# A minibinder against a DUF3291 domain-containing protein

The starting design was a 66-residue minibinder directed at a DUF3291 domain-containing protein from Actinomycetes.

Target sequence: MHLAYVFTHAPGASIGRDDYVKGLQQFHDALAAAPPNGFLASWVWHVPEAGPVGSFEDWYLVEDWAALGALNAAAVTGSRKAPHDAVAPLAGAGAGGIYALAYGYPASDAGYRLRIDKPAGVPYSSFEADLLDLVGSWATVWKRQMVLGPDREYLVDAPSRPGRTLLGQPLTVAELRSVRSARTA

Starting binder: MLLVIFFKKNRKYLERLFKLMRKLQKVLHNGEDDEEIIKELKKAIEEVVEEIRKSSGDSVKVDFDE

A model of the two together, with the target as the first chain:
């Protein structure tokens, strides 16, 4: 079961966006150059609608739960430590989550992020089939495993905007901008 | 990695959480339907989540695949 570790963050008040993005890119490049066991890829989204300067999302795709432990240790050791330590202090507040890849392929060039919860009493397989019918076969569907703050049960990365609800549940939509495309080891 | 800022605050609890989640997924994947083992793992996971909530807030949540 592939897992994504997702960290949502924004630069501190005095930090320029270009310096922040450069630091993020340098860290993700260092990670790709010397990846831990079970690391598959990483990428960065900007969500301009999330606040006055938007928010950024670091996405780290790994093979399983053990690889999440390996990733956490690797981020602060070896050739990755200096790039990590250069960018990490530039961030203000942030929140994290862990999502399982439920359908599709990780995509760094999707146009929209969708969020929705499954209604109670609906089987997961039925809901996921209806969700795929709504968002299309080119979407990527992520199912929440753990959050360190509130988030919806399903995240979808989609190339186009679908309708506003599914099975009576509101579907929120935000634009995504790629800051760094997916890089594999 | 900005992830590490959150891990540093809760590092030992998150490391334990990941080990417990791996054990639970392994039991479920292998078709080992020992209800008592699954119940004990879920209880241990919820105890770790509660420790994380003490430092990181009540919105911390873990989902069990059902």
């Amino acid at each position: 079961m592939h897992l994504a570790y997702v960290f949502t963050h924004a630069p501190g008040a005095s930090i320029g966006r270009d310096d922040y993005v450069k630091g993020l890119q340098q860290f993700h490049d260092a990670l790709a150059a010397a990846p831990p066991n079970g690391f598959l890829a990483s990428w960065v989204w900007h969500v301009p609608e999330a606040g006055p300067v938007g928010s950024f999302e670091d996405w780290y795709l790994v093979e399983d739960w053990a690889a999440l432990g390996a990733l956490n240790a690797a981020a602060v050791t070896g050739s990755r430590k200096a790039p990590h330590d250069a960018v990490a202090p530039l961030a203000g507040a942030g929140a994290g989550g862990i999502y399982a890849l439920a359908y599709g392929y990780p995509a760094s060039d999707a146009g929209y992020r969708l969020r929705i919860d499954k209604p109670a009493g609906v089987p997961y397989s039925s809901f996921e089939a209806d969700l795929l019918d709504l968002v299309g076969s080119w979407a990527t569907v992520w199912k929440r495993q753990m959050v360190l703050g509130p988030d919806r049960e399903y995240l979808v990365d989609a190339p186009s905007r679908p309708g506003r609800t599914l099975l009576g549940q509101p579907l929120t939509v935000a634009e995504l901008r790629s800051v760094r495309s997916a890089r594999t080891a | 990695m900005l992830l590490v800022i959150f891990f540093k605050k809760n590092r030992k609890y998150l490391e334990r959480l990941f080990k417990l989640m791996r054990k639970l997924q392994k039991v479920l994947h292998n078709g080992e339907d020992d209800e008592e083992i699954i119940k004990e793992l879920k209880k241990a996971i919820e105890e770790v989540v509660e420790e994380i909530r003490k430092s990181s807030g009540d919105s911390v949540k873990v989902d069990f695949d059902e």

The binder's N-terminal loop lay across target Y5, F7 and H84. Its first helix covered target W65, L68 and M146, and its strand made backbone hydrogen bonds with target Q145 and V147. All structures and effects on binding were judged by computation, not measured.

Each variant carried binder mutations made on the incumbent, the best design so far, and only a predicted improvement was carried forward.

## R11L and D63E

Helix residue R11 grazed target N72, while strand residue D63 formed a salt bridge with target R144. Predicted binding remained about unchanged. E63 kept the bridge and L11 stayed peripheral, suggesting that either acid could reach the arginine.

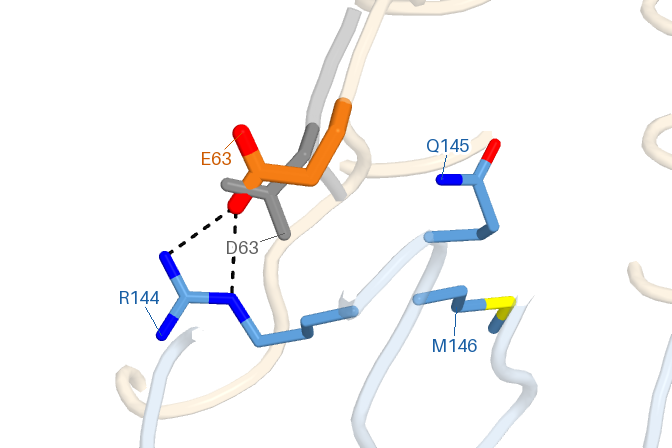
D63E, with the old side chain in gray, the new in orange, and target R144, Q145 and M146 in blue. The close-ups each come from a single predicted structure, whose polar contacts are dashed; the text goes by what most predictions agree on, which may be fewer bonds.

## F6Y and D65E

Loop residue F6 touched target F7, G94, A95 and L148; near the C-terminus, D65 bonded to target K143 and Q145. The variant was predicted to underperform the incumbent. Y6 kept the same neighbours, but E65 lost both the salt bridge and the hydrogen bond, a plausible source of the decline.

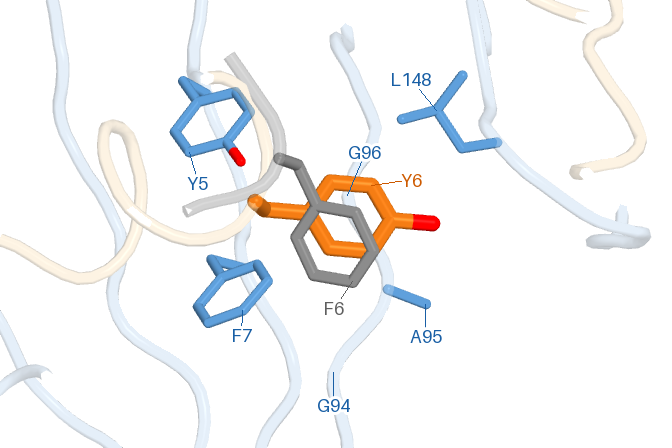
F6Y beside target F7, G94, A95 and L148.

## L3V and F18R

Loop residue L3 rested on target Y5, and helix residue F18 on target W65, L68 and I98. Computed binding came out far weaker, and the binder could not be placed reliably. A charge in that hydrophobic patch was probably costly, although shortening L3 may have contributed.

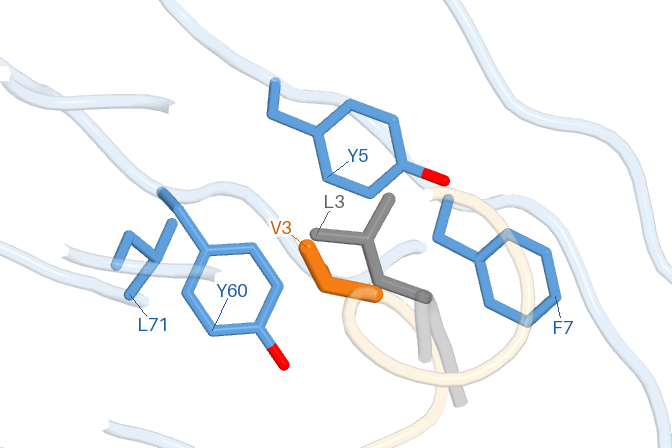
L3V with target Y5, F7, Y60 and L71.

## M1P, F18M and R22W

The backbone of binder M1 bonded to target H84, F18 occupied the hydrophobic patch, and helix residue R22 touched target A66. Modelled binding held roughly steady. P1 met target H9, L24 and V87, M18 stayed in the patch, and W22 added target W65. Contacts lost elsewhere may have offset these gains.

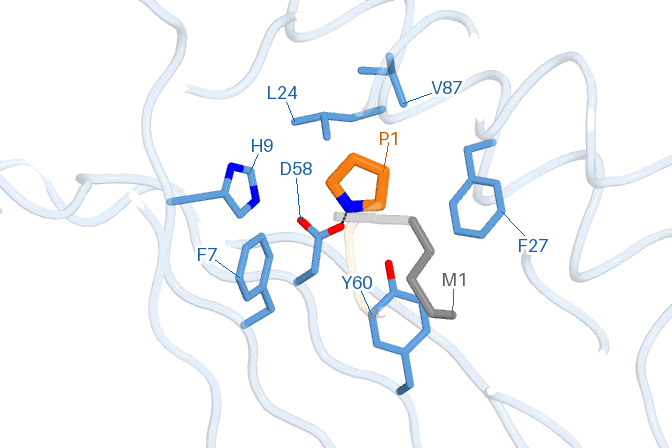
M1P among target H9, L24, F27 and V87.

## F7S and E66L

Binder F7, in the loop, lay against target Y5 and N72, while terminal E66 brushed target Y124. This pair fell short of the incumbent in the prediction. S7 found no lasting partner, L66 remained marginal, and the pose shifted. Losing the aromatic ring may have loosened the loop.

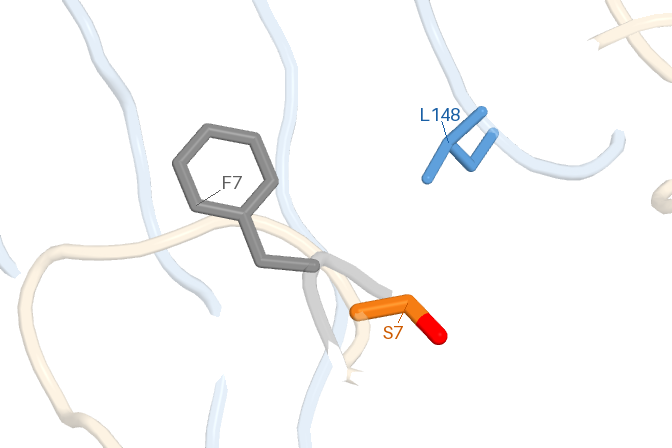
F7S near target L148, with the old binder overlaid on the new pose.

## F18M, R22W and D58V

F18 and R22 faced the region around target W65 and A66; binder D58, in the loop before the strand, had no consistent contact. Predicted binding came out far stronger, and this variant replaced the starting design as incumbent.

M18 touched target Y5, W65 and L68, W22 covered target W65 and A66, and V58 reached target L148. The pose shifted, with the backbone of binder M1 now bonding to target D58 and Y60. Broader hydrophobic coverage probably helped. The two helix mutations had brought no gain alongside M1P, which hints at a role for V58 without isolating it.

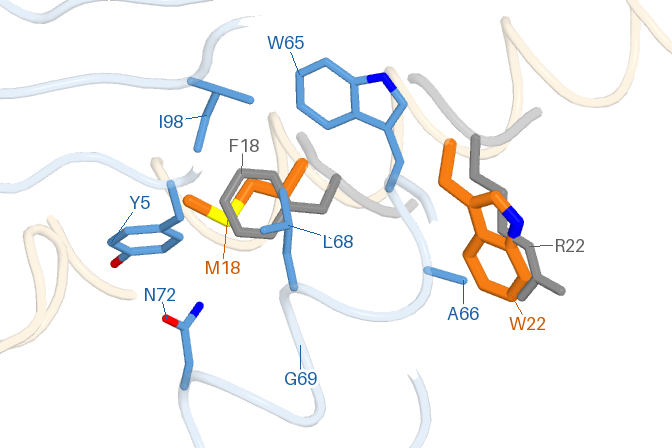
F18M and R22W with target Y5, W65, A66 and L68.

## I5T and F6Y

In the N-terminal loop, I5 now touched target H84, and F6 touched target F7, A93 and G94. Computed binding improved, and both mutations were kept. T5 hydrogen-bonded to target H84, while Y6 added target A91. A small hydroxyl-bearing side chain plausibly suited the histidine, though the two contributions were not separated.

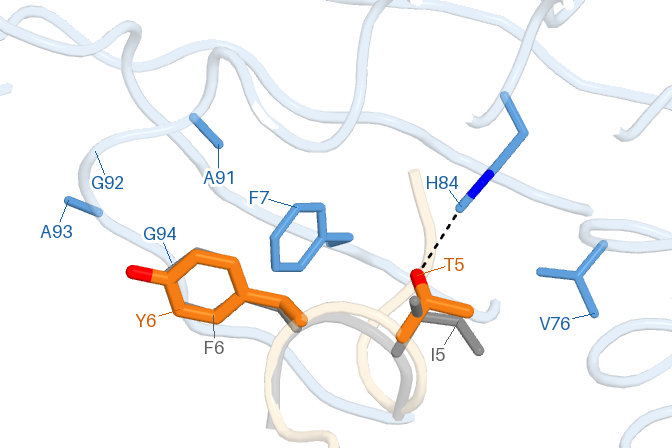
I5T and F6Y with target F7, H84, A91 and G94.

## M1P and R53E

Binder M1 lay among target residues including F7, H9 and V87; R53, on the second helix, had no regular partner. The variant was predicted to outperform the incumbent and succeeded it. P1 nestled against target F27, H84, V87 and A88, retaining the backbone bond to target Y60, while E53 stayed out of the interface. Proline's compact ring may have suited the shifted pose.

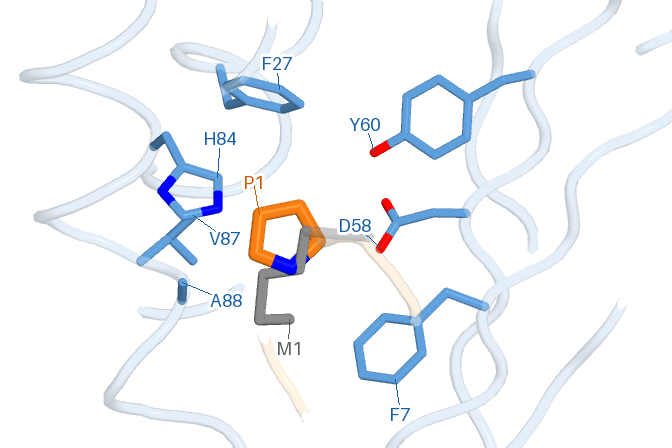
M1P among target F27, Y60, H84 and V87.

## L2Y and Q25E

Loop residue L2 sat among target Y5, F27, Y60, L71 and A75, and helix residue Q25 touched target W65. Modelled binding came out far weaker. Y2 only skimmed target Y5 and Y60, P1 lost its backbone bond, and E25 turned to target M1. Tyrosine was probably too bulky or polar for leucine's pocket.

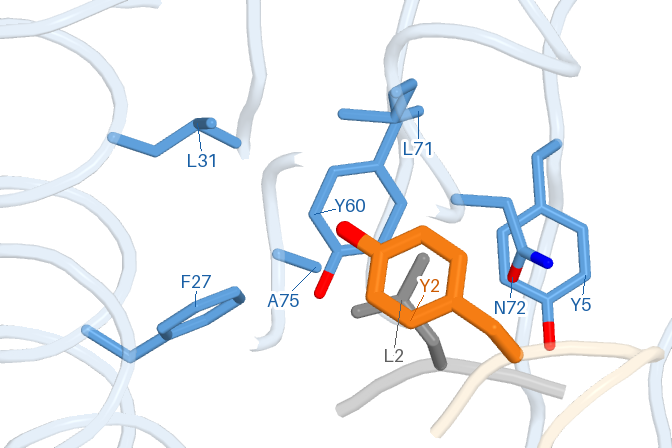
L2Y with target Y5, F27, Y60 and L71.

## L17A and D63N

Helix residue L17 touched target M146, while D63 bridged to target R144 but lay near the like charge of target E153. Predicted binding barely moved. A17 still reached the methionine, and N63 hydrogen-bonded to both charged residues. Relief of repulsion may have balanced the lost salt bridge.

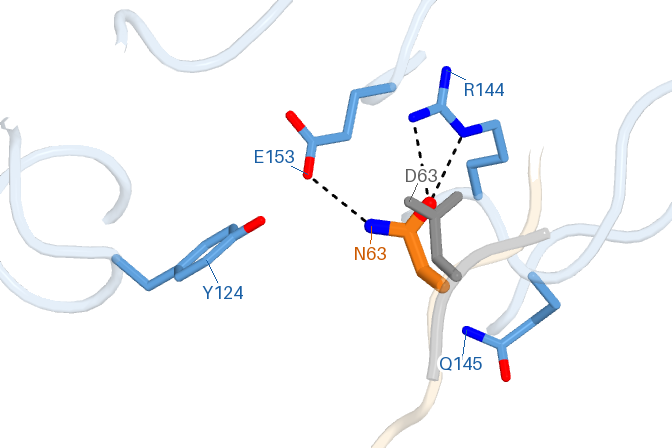
D63N beside target R144, Q145 and E153.

## L14I and Q25R

On the first helix, L14 contacted target L148 and Q25 contacted target W65. This pair surpassed the incumbent in the computation and was carried forward. Both contacts survived, R25 added a hydrogen bond to target Q145, and binder E15 gained one to target N72. Arginine's length plausibly let it lie along the tryptophan while reaching a polar partner.

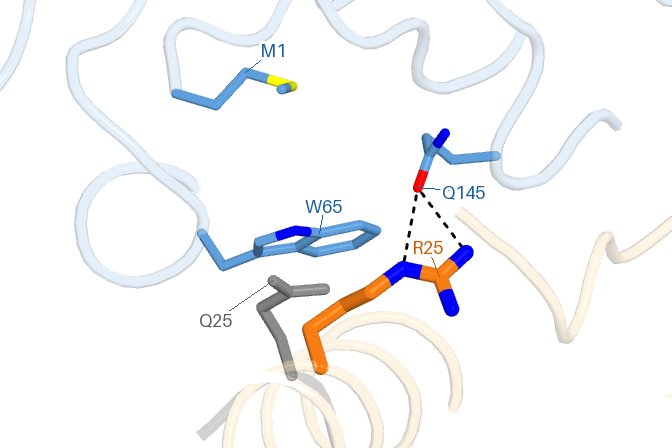
Q25R with target M1, W65 and Q145.

## Y6F and W22F

Y6 lay against target F7, A91, A93 and G94, and W22 against target W65 and A66. Expected binding came out about equal to the incumbent's. Both phenylalanines preserved these contacts, suggesting that a plain aromatic ring sufficed at either site.

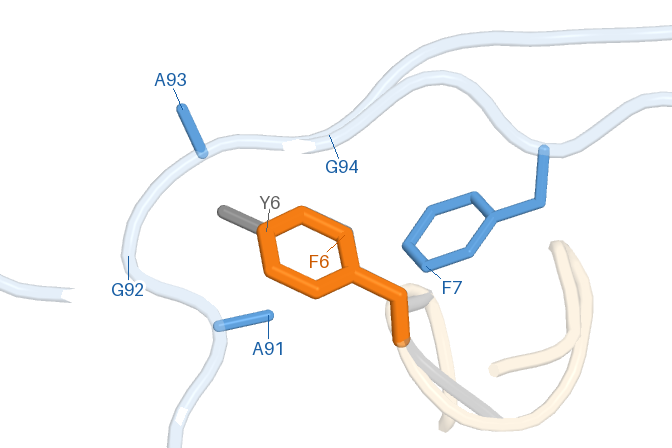
Y6F beside target F7 and A91 through G94.

## L3E and S59R

L3 touched target Y5, F7, A95, G96 and L148, while loop residue S59 shared a backbone bond with target G149. Predicted binding deteriorated sharply. R59 kept its bond, but E3 made only glancing contacts, and binder P1 and V4 lost backbone bonds. A carboxylate in this nonpolar site probably dislodged the loop.

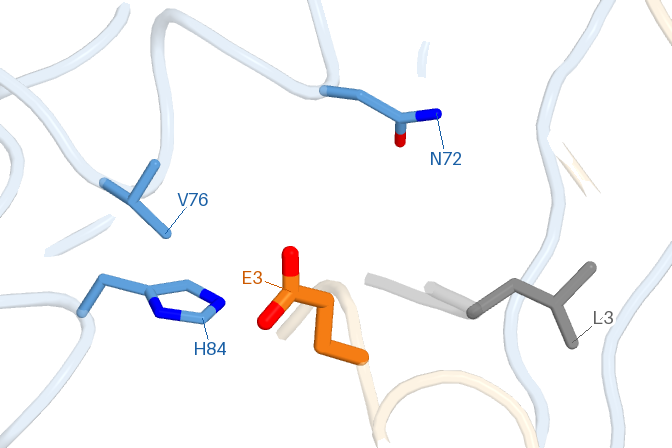
L3E with target N72, V76 and H84, the old binder overlaid on the new pose.

## K61N and V62E

In the strand, K61 lay against target R144 and paired with the backbone of target V147; V62 brushed target Q145 and M146. The variant was computed to trail the incumbent. N61 kept both partners, and E62 pressed against target M146. The contacts gave no clear explanation, although replacing strand-favoring valine with an acid beside methionine could be costly.

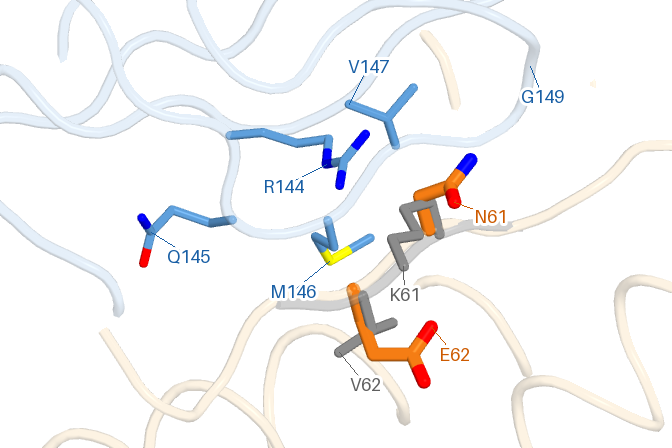
K61N and V62E along target R144 through V147.

## Y6F and E66K

Y6 rested by target F7 and A93, and E66 made a backbone hydrogen bond to target K143. Modelled binding came out level with the incumbent's. F6 kept the ring's contacts, and K66 formed a salt bridge with target E128, perhaps worth little at a flexible chain end.

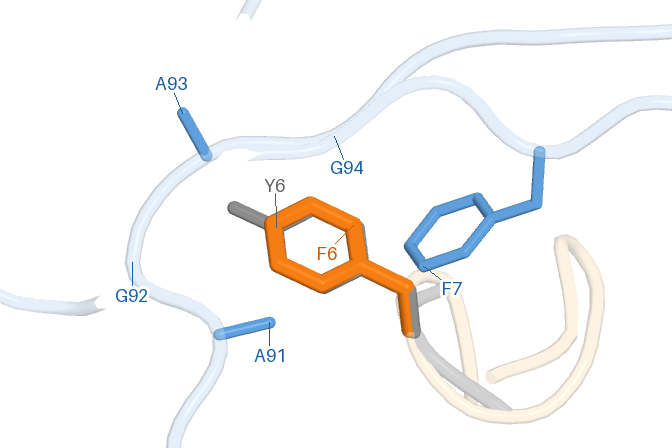
Y6F with target F7, A91, G92, A93 and G94.

## R25P and K61D

R25 engaged target W65 and Q145, while K61 sat near the like charge of target R144. Predicted binding declined. D61 gained a salt bridge to that arginine, but P25 lost both partners. Proline may also have disturbed the helix, outweighing any electrostatic benefit.

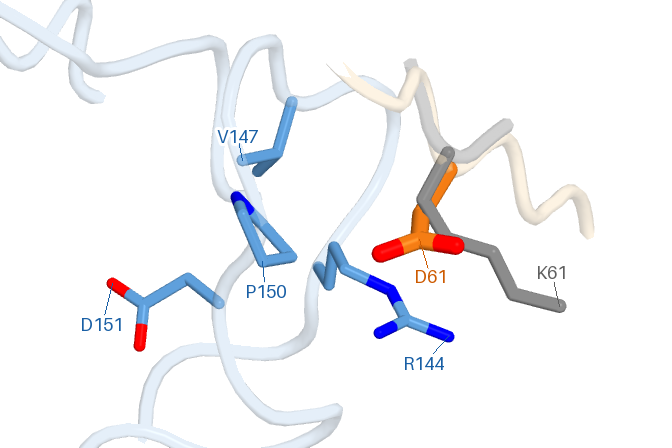
K61D near target R144, V147 and D151.

## What the target wants from a binder

The best design was the incumbent established by L14I and Q25R. It carried M1P, I5T, F6Y, L14I, F18M, R22W, Q25R, R53E and D58V, and was predicted to bind far better than the start, with a confidently modelled interface.

Final binder: PLLVTYFKKNRKYIERLMKLMWKLRKVLHNGEDDEEIIKELKKAIEEVVEEIEKSSGVSVKVDFDE

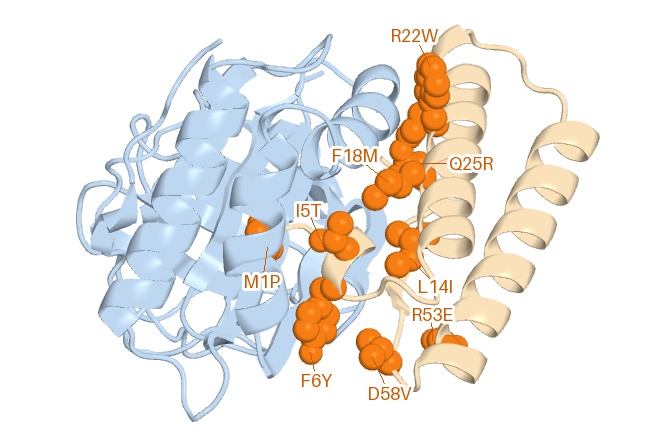
The final complex, with the target pale blue, the binder pale orange and the mutated side chains as orange spheres.

The predictions favored three cooperating surfaces, although mutations always came in groups and individual preferences remain inferences. The binder's N-terminal loop did best with proline at position 1, leucines at 2 and 3 in hydrophobic sites, threonine at 5 beside target H84, and aromatic rings at 6 and 7. The first helix did best with methionine at 18, an aromatic at 22 and arginine at 25, around target W65 and L68. The strand paired with the backbone of target Q145 and V147, with valines at 58 and 60 covering target L148 and an acid or amide at 63 facing target R144.

The predictions disfavored variants with charge at binder positions 3, 18 or 62, tyrosine at 2, serine at 7, glutamate at 65 or proline at 25. Preserving the nonpolar fit and backbone hydrogen bonds appeared to matter more than adding salt bridges.